# Side-chain chemistry of a minibinder against the ribonuclease P protein component

## The site and the starting interface

A surface crowded with lysine and arginine poses an awkward problem for a binder. Its side chains are flexible and well hydrated, so any contact with them must compete with water. The site considered here, on the ribonuclease P protein component from Oscillospiraceae, mixed such basic residues with scattered aromatic and aliphatic ones. However plausible, all the structures and binding effects described were computed, and none was measured.

Target sequence: MKRTISLKKNELFLQVYKKGKRSYHKNFTLHYLPNGLDYNRLGIKTGKKLAGAVGRNRIRRLVKESYRLLEPEFKCGFDLIFASKEGSLNADSLAETMAAVRHLMKCARLLHAPAKTSVAPVDGHSSAATEGAKETDVSI

Starting 65-residue minibinder: EENEEEGDGEETNRKIFAIQLEQLPEKGPEYARDFRRWLRDNPGASFTSQSYKLEEKLEEADLAQ

Predicted complex (target, then binder):
């Protein structure tokens, strides 16, 4: 992951539950809290009653891989907890997990705005070569 | 291999239970439903001295609909 580390300390988990906001999905609940840093911290909770050790590790792996692939779309500066629910046992593909993770981040408003809105290459609109076309440097 | 990350222990879950229980009166029914599901998935979390408040707080959250 490029701009995300693991959320390791129990106290940080408690602060996210205490002060953070939530987005809800059938597969996961996302908890999120601004952290004042320029990177994210990612935690995954997989309740012991939900699945055995192998199943919990699979859910964690799917969430981590989904997060990694989607990370370029995410804002930074948040502590994030994905708490798995029974729906995640039935949606055990990478594609379904990615869709759930993206949906939760979108509902939490943690996706970047589309970058294309600010990049209008409309200078060609006034391409009526108005400058003294010292065409030396600027290509035609 | 066993993921023993912080935050997955029963002691931490009991603290999370207390936090969530305290917040129920301020949150809506979706929070209460998620809390009930969380309790089902983490049954050891309710073994605290605060569990006697659980039914009252859940009823308050349901009435906030």
């Amino acid at each position: 992951m490029k701009r995300t580390i693991s959320l390791k300390k129990n106290e940080l988990f408690l602060q996210v539950y205490k002060k953070g906001k939530r987005s809800y999905h059938k597969n996961f609940t996302l908890h999120y809290l601004p952290n004042g840093l320029d990177y994210n911290r990612l935690g995954i909770k997989t309740g012991k009653k939900l699945a055995g050790a192998v199943g919990r590790n699979r859910i964690r792996r799917l969430v981590k891989e989904s997060y990694r692939l989607l990370e370029p779309e995410f804002k930074c500066g948040f502590d994030l907890i994905f708490a798995s629910k029974e729906g995640s046992l039935n949606a055990d593909s990478l594609a379904e997990t990615m869709a759930a993770v993206r949906h939760l981040m979108k509902c939490a408003r943690l996706l970047h705005a589309p970058a294309k809105t600010s990049v209008a290459p409309v200078d060609g609109h006034s391409s009526a070569a108005t400058e003294g076309a010292k065409e030396t440097d600027v290509s035609i | 291999e066993e993921n023993e990350e912080e935050g997955d222990g029963e002691e931490t879950n009991r603290k999370i239970f207390a936090i969530q229980l305290e917040q129920l009166p301020e949150k809506g029914p979706e929070y209460a439903r998620d809390f009930r599901r969380w309790l089902r998935d983490n049954p050891g979390a309710s073994f605290t001295s605060q569990s006697y408040k659980l039914e009252e707080k859940l009823e308050e959250a349901d009435l906030a609909q």

In the starting model, the binder's acidic N-terminal loop lay beside target Lys8, Asn10 and Lys45. Its first helix crossed target Leu14, Tyr17 and Lys18, and its second reached target Arg22, Tyr24 and Lys49. A script chose swaps in the binder. Each mutant was built from and compared with the incumbent, the best design up to that point, and its swaps were carried forward only if it came out ahead.

## The helical face and the loop before it

With histidine in place of Arg40, the first mutant came out behind in the prediction. Arg40, on the second helix, had only grazed target Lys49, yet the mutant could not be placed on the target with confidence. So marginal a contact did not explain the loss.

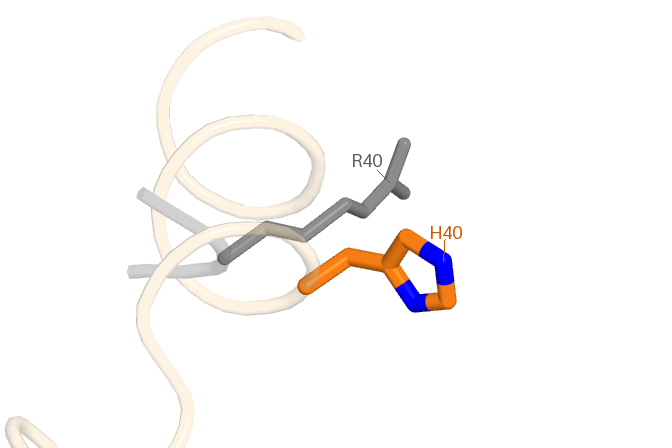
Histidine (orange) in place of Arg40 (gray), laid onto the earlier pose, with no target residues (blue in other close-ups) near enough to draw. Only one of the repeated predictions is pictured each time, with dashes for its possible hydrogen bonds; only those that persist from model to model count as bonds in the text.

Lysine in place of Glu6 left the design far behind in the prediction. The loop glutamate had rested against target Lys8, and the mutant had no reliable pose. Reversing the charge beside a target lysine plausibly turned attraction into repulsion.

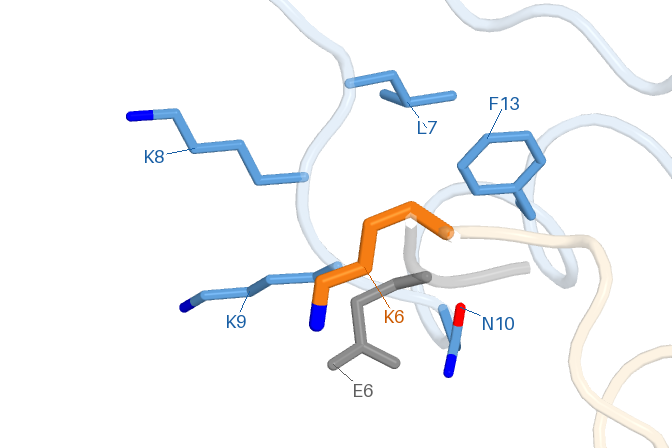
Lysine in place of Glu6, with target Lys8, Lys9, Asn10 and Phe13.

A mutant with methionine in place of Ile16 also came out far behind. Ile16 had sat on the first helix against target Tyr17 and Lys45, whereas the methionine's contacts could not be assigned. Both side chains are hydrophobic, so the result suggested that the compact, branched shape of isoleucine mattered.

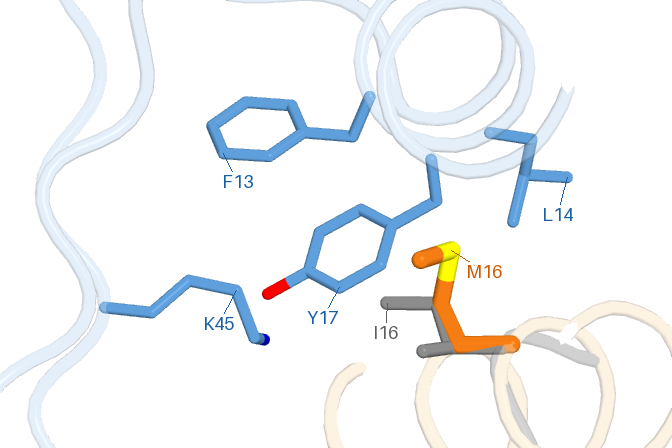
Methionine in place of Ile16, laid onto the earlier pose, with target Phe13, Leu14, Tyr17 and Lys45.

Methionine in place of Glu5, glutamine in place of Lys15 and arginine in place of Ile19 together fell far behind in the prediction. Glu5 had lacked a steady partner, but Lys15 had leaned on target Leu14, and Ile19 on target Leu14 and Lys18. No dependable complex emerged afterward. Arginine may have been ill suited to a spot between a leucine and a lysine, although its effect was not isolated.

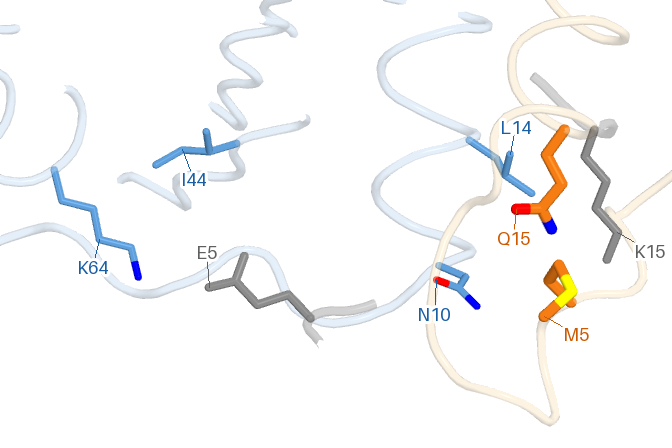
Methionine in place of Glu5 and glutamine in place of Lys15, laid onto the earlier pose, with target Asn10, Leu14, Ile44 and Lys64.

Aspartate in place of Glu6 came out about level, and the incumbent stayed. The contact with target Lys8 gave way to glancing ones with target Phe13, Ile44, Lys45 and Arg60. Keeping the negative charge may have made the shorter side chain tolerable.

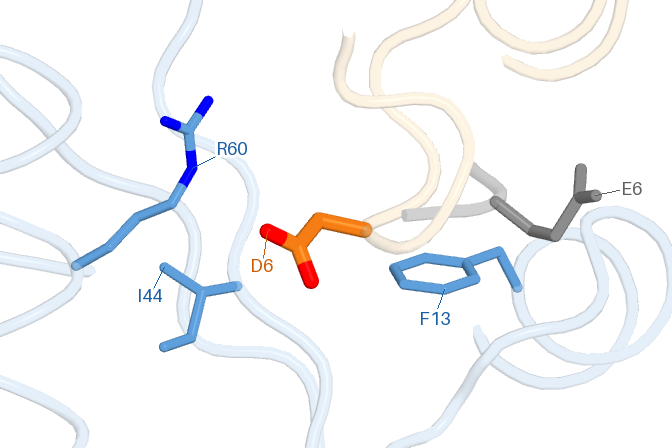
Aspartate in place of Glu6, with the old binder laid onto the new pose beside target Phe13, Ile44 and Arg60.

The next mutant combined tryptophan in place of Asn3, glutamine in place of Asp8 and glutamate in place of Asp34, and it came out behind. Unlike Asn3, the tryptophan found steady partners, including target Leu42, Arg60 and Lys64. Gln8 hydrogen-bonded to the backbone of target Ile44 and Thr46 but gave up the salt bridge to target Lys45. Glu34 kept target Tyr24 and Lys85 as partners while losing target Arg22 and Thr29. Other contacts also went, including the backbone hydrogen bond between binder Asp41 and target Lys49. The added surface apparently did not repay these losses.

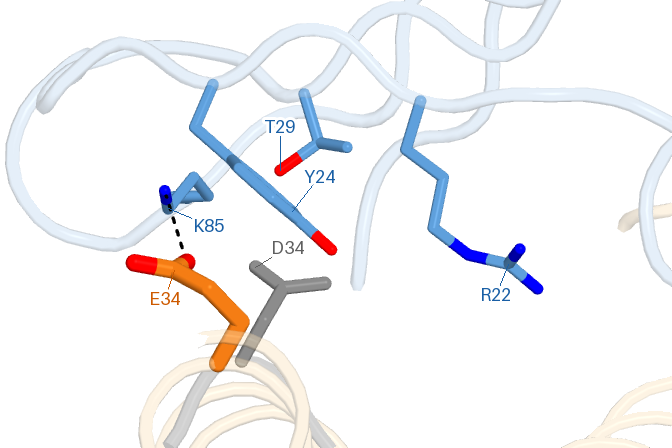
Glutamate in place of Asp34, with target Arg22, Tyr24, Thr29 and Lys85.

Methionine in place of Gln23, tryptophan in place of Tyr31 and phenylalanine in place of Trp38 put the design behind in the prediction. Gln23 had hydrogen-bonded to the backbone of target Lys18, and Tyr31 to target Arg22, while Trp38 had only brushed target Tyr17. The mutant's placement was uncertain. Removal of the amide and hydroxyl groups behind those bonds was a possible cause.

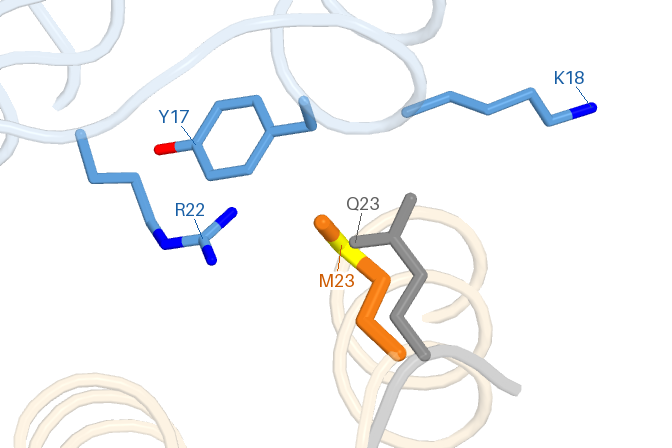
Methionine in place of Gln23, with target Tyr17, Lys18 and Arg22.

Given leucine in place of Ile16, threonine in place of Ile19 and aspartate in place of Glu30, the binder came out far behind. The isoleucines had covered target Leu14, Tyr17, Lys18 and Lys45, and Glu30 had lain against target Tyr24. No trustworthy pose remained. Reshaping one hydrophobic side chain and making another smaller and more polar may have spoiled the fit of the first helix, though no single swap could be blamed.

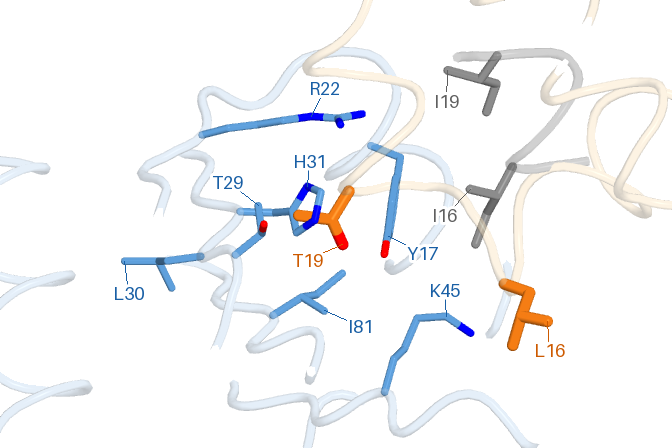
Threonine in place of Ile19 and leucine in place of Ile16, laid onto the earlier pose, with target residues including Tyr17, Arg22 and Lys45.

Tyrosine in place of Glu6 came out ahead in the prediction, and this mutant became the incumbent. The tyrosine kept the contact with target Lys8 and also reached target Phe13. Nearby, binder Asp8 settled against target Lys45 and gained a hydrogen bond to the backbone of target Thr46. An aromatic ring can lie against both a lysine's hydrocarbon stem and another ring, which probably outweighed the lost negative charge.

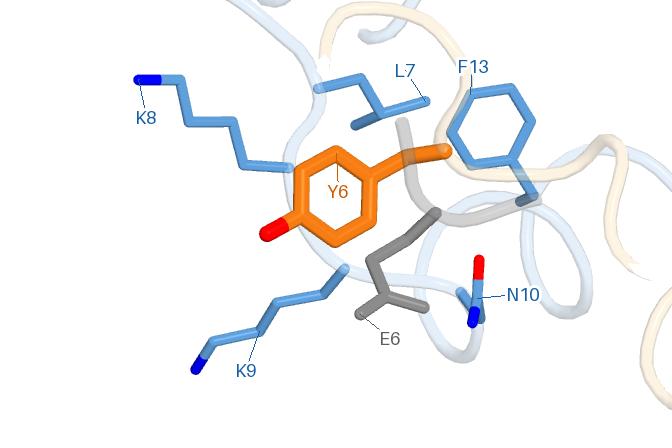
Tyrosine in place of Glu6, with target Lys8, Lys9, Asn10 and Phe13.

## The three helices and the adjoining loop

Leucine in place of Gln20, lysine in place of Arg36 and aspartate in place of Ser49 moved the design far ahead in the prediction, and all three swaps joined Tyr6 in the incumbent. Leu20 stayed against target Tyr17 but lacked the glutamine's hydrogen bond to target Arg22. Position 36 had no steady partner before or after, while Asp49, on the third helix, made a new but faint contact with target Lys49.

The pose also shifted. Binder Tyr6 reached target Lys9, and binder Gln23 gained hydrogen bonds to target Arg22 and the backbone of target Tyr17. On the second helix, Glu30 left target Tyr24, Tyr31 no longer lay against target Arg22, and Asp34 lost its salt bridge to that arginine. Leucine may have suited the tyrosine ring, and aspartate the basic surface, but their contributions could not be separated.

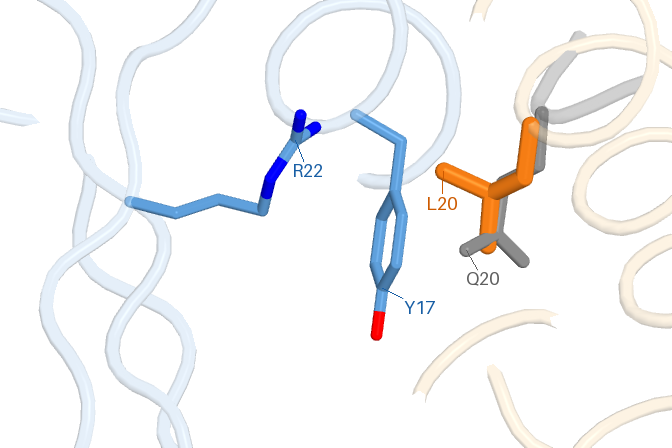
Leucine in place of Gln20, with target Tyr17 and Arg22.

Serine in place of Gly9 finished about even with the new incumbent and was not kept. The glycine had no steady partner, and the serine only skimmed target Asn10. An added contact between binder Tyr52 and target Lys49 brought no evident predicted benefit.

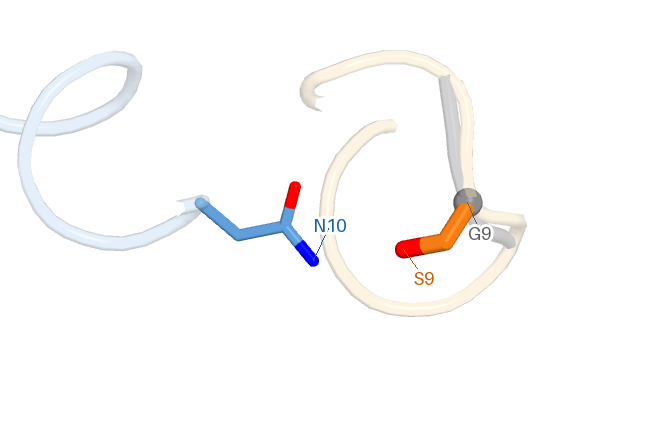
Serine in place of Gly9, with target Asn10.

Isoleucine in place of Thr48 likewise left the prediction essentially unchanged, and threonine was retained. Either side chain rested on target Lys49, suggesting that this contact did not need the hydroxyl group.

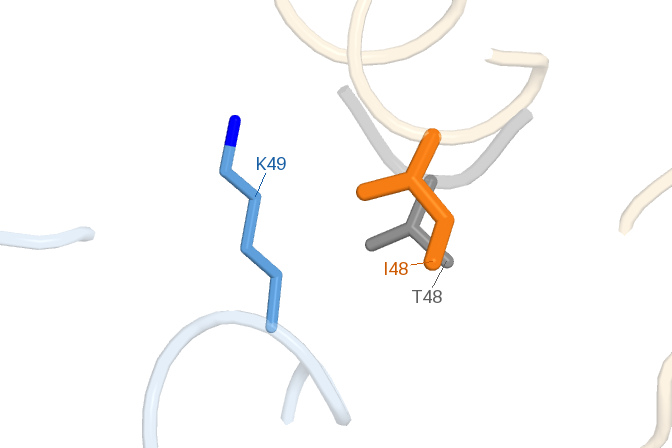
Isoleucine in place of Thr48, with target Lys49.

A mutant bearing tyrosine in place of Asn13, tryptophan in place of Lys27 and valine in place of Glu59 came out far behind. Asn13 had hydrogen-bonded to target Lys45, and Glu59 had lain against target Tyr24 while forming a salt bridge with target Lys85. Lys27 had sat near the like charge of target Arg22. The mutant could not be positioned reliably. Any relief of that repulsion was presumably outweighed by lost polar contacts or added bulk.

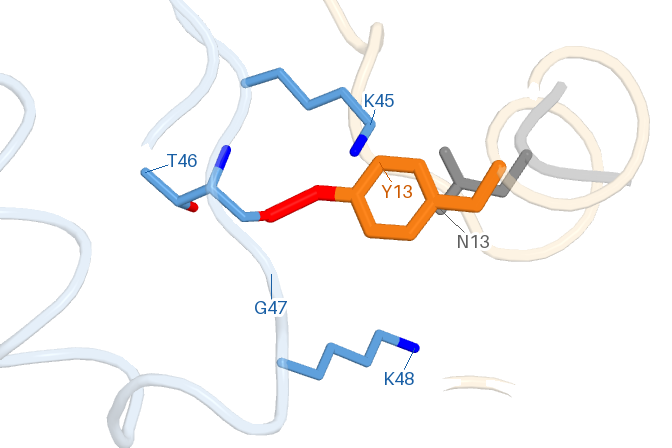
Tyrosine in place of Asn13, with target Lys45, Thr46, Gly47 and Lys48.

## The N-terminal loop and the edges of the helical face

With glutamine in place of Asn3, tryptophan in place of Tyr6 and tryptophan in place of Thr48, the design fell behind in the prediction. In the incumbent, Asn3 hydrogen-bonded to target Ser6, whereas Gln3 merely grazed target Lys8. Trp6 kept target Phe13 but exchanged target Lys8 and Lys9 for Asn10, and Trp48 spanned target Lys48 and Lys49. Binder Gly7 lost its backbone hydrogen bonds to target Asn10 and Lys45, and binder Asp8 no longer nestled against that lysine. The larger ring at position 6 may have displaced the loop, though it was not tested alone.

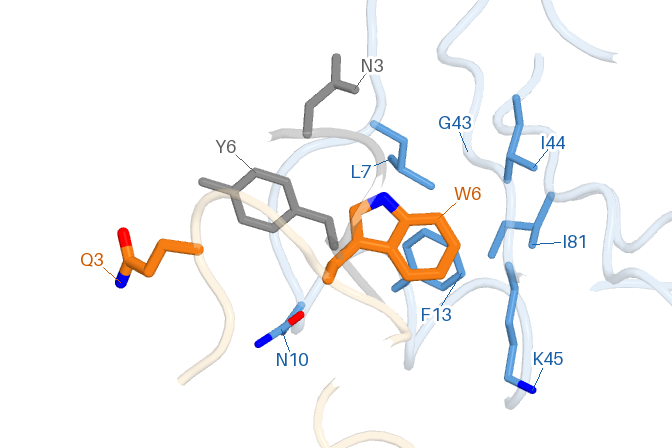
Tryptophan in place of Tyr6 and glutamine in place of Asn3, with target residues including Asn10, Phe13 and Lys45.

Leucine in place of Gln23, arginine in place of Lys27 and threonine in place of Leu63 also came out behind. The hydrogen bonds from Gln23 to target Tyr17, Lys18 and Arg22 were reduced to faint contacts. Arg27 still held a positive charge near target Arg22, and position 63 remained at the fringe of target Tyr24. Binder Tyr52 and Leu58 gained contacts, but binder Asp8 lost its bonds to target Thr46 and Arg60. As with the earlier methionine, the result was consistent with a need for hydrogen bonding at position 23.

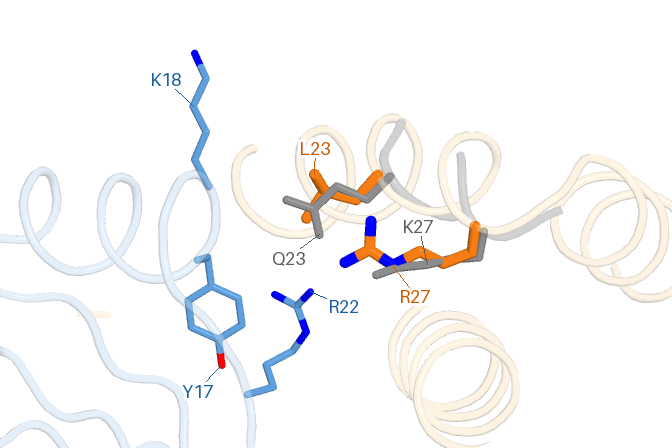
Leucine in place of Gln23 and arginine in place of Lys27, with target Tyr17, Lys18 and Arg22.

For valine in place of Glu5, the prediction was roughly a tie, and the incumbent stood. The glutamate had only brushed target Lys48 and Arg60. Valine sat more closely against that arginine, perhaps offsetting the loss of a weak charge attraction.

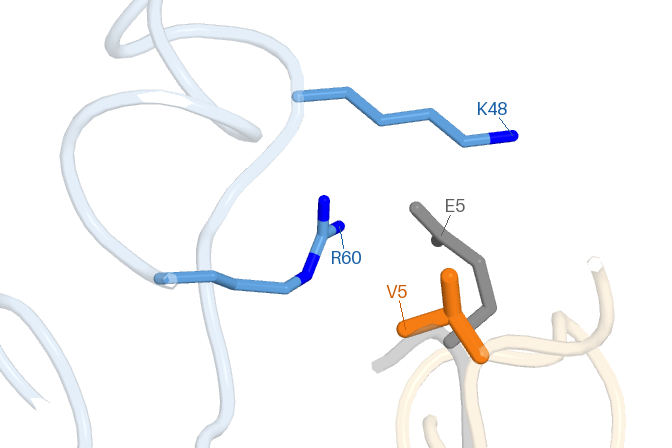
Valine in place of Glu5, with target Lys48 and Arg60.

Arginine in place of Glu4, tyrosine in place of Glu5 and leucine in place of Ile19 sent the design far behind in the prediction. Glu4 had rested on target Arg60, whereas Arg4 only skirted target Ser6 and Leu7. Tyr5 moved onto target Ile44, and Leu19 kept the contacts with target Leu14 and Lys18. Meanwhile, binder Tyr6 lost target Lys8 and Lys9, and binder Gly7 lost its backbone bond to target Lys45. This pointed to a disturbed loop, possibly from the charge reversal, without excluding an effect of the other swaps.

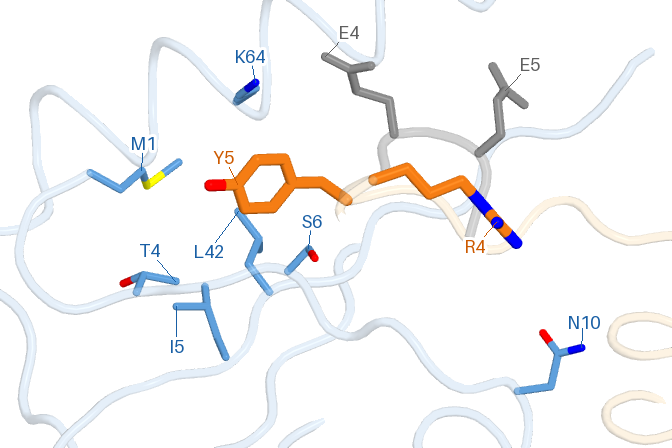
Tyrosine in place of Glu5 and arginine in place of Glu4, with the old binder laid onto the new pose beside target residues including Ser6, Asn10, Leu42 and Lys64.

## The whole interface

The best design carried tyrosine in place of Glu6, leucine in place of Gln20, lysine in place of Arg36 and aspartate in place of Ser49. It came out far ahead of the starting design in the prediction, with a confidently modelled interface.

Final sequence: EENEEYGDGEETNRKIFAILLEQLPEKGPEYARDFKRWLRDNPGASFTDQSYKLEEKLEEADLAQ

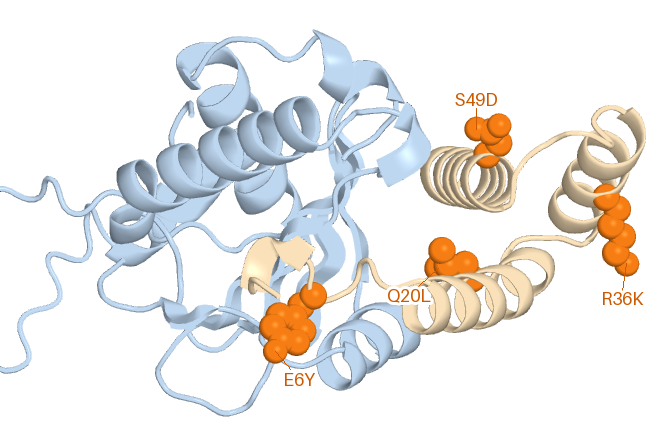
The final complex, with the target pale blue, the binder pale orange and the side chains that differ from the start as orange spheres.

In the binder's loop, the predictions favored tyrosine at position 6, against target Lys8, Lys9 and Phe13, the only gain traced to a single swap. Beside it, the Gly7 backbone bonded to target Asn10 and Lys45, and an acid at position 8 paired with target Lys45 and Arg60. Positions 5 and 9 tolerated the small side chains tried alone.

On the first helix, they favored branched hydrophobic residues, Ile16, Ile19 and Leu20, over target Leu14, Tyr17 and Lys18, flanked by the hydrogen-bonding amides of binder Asn13 and Gln23. On the third helix, the acids Glu59 and Asp62 met target Lys85 and Arg22, respectively, and both lay against target Tyr24. Threonine or isoleucine served at binder position 48.

The predictions disfavored lysine at position 6, methionine at 16 and, for unclear reasons, histidine at 40. Less conclusively, combined swaps argued against arginine at 4 or 19, tryptophan at 6, hydrophobic residues at 23, and removal of the acids that paired with the target's basic side chains.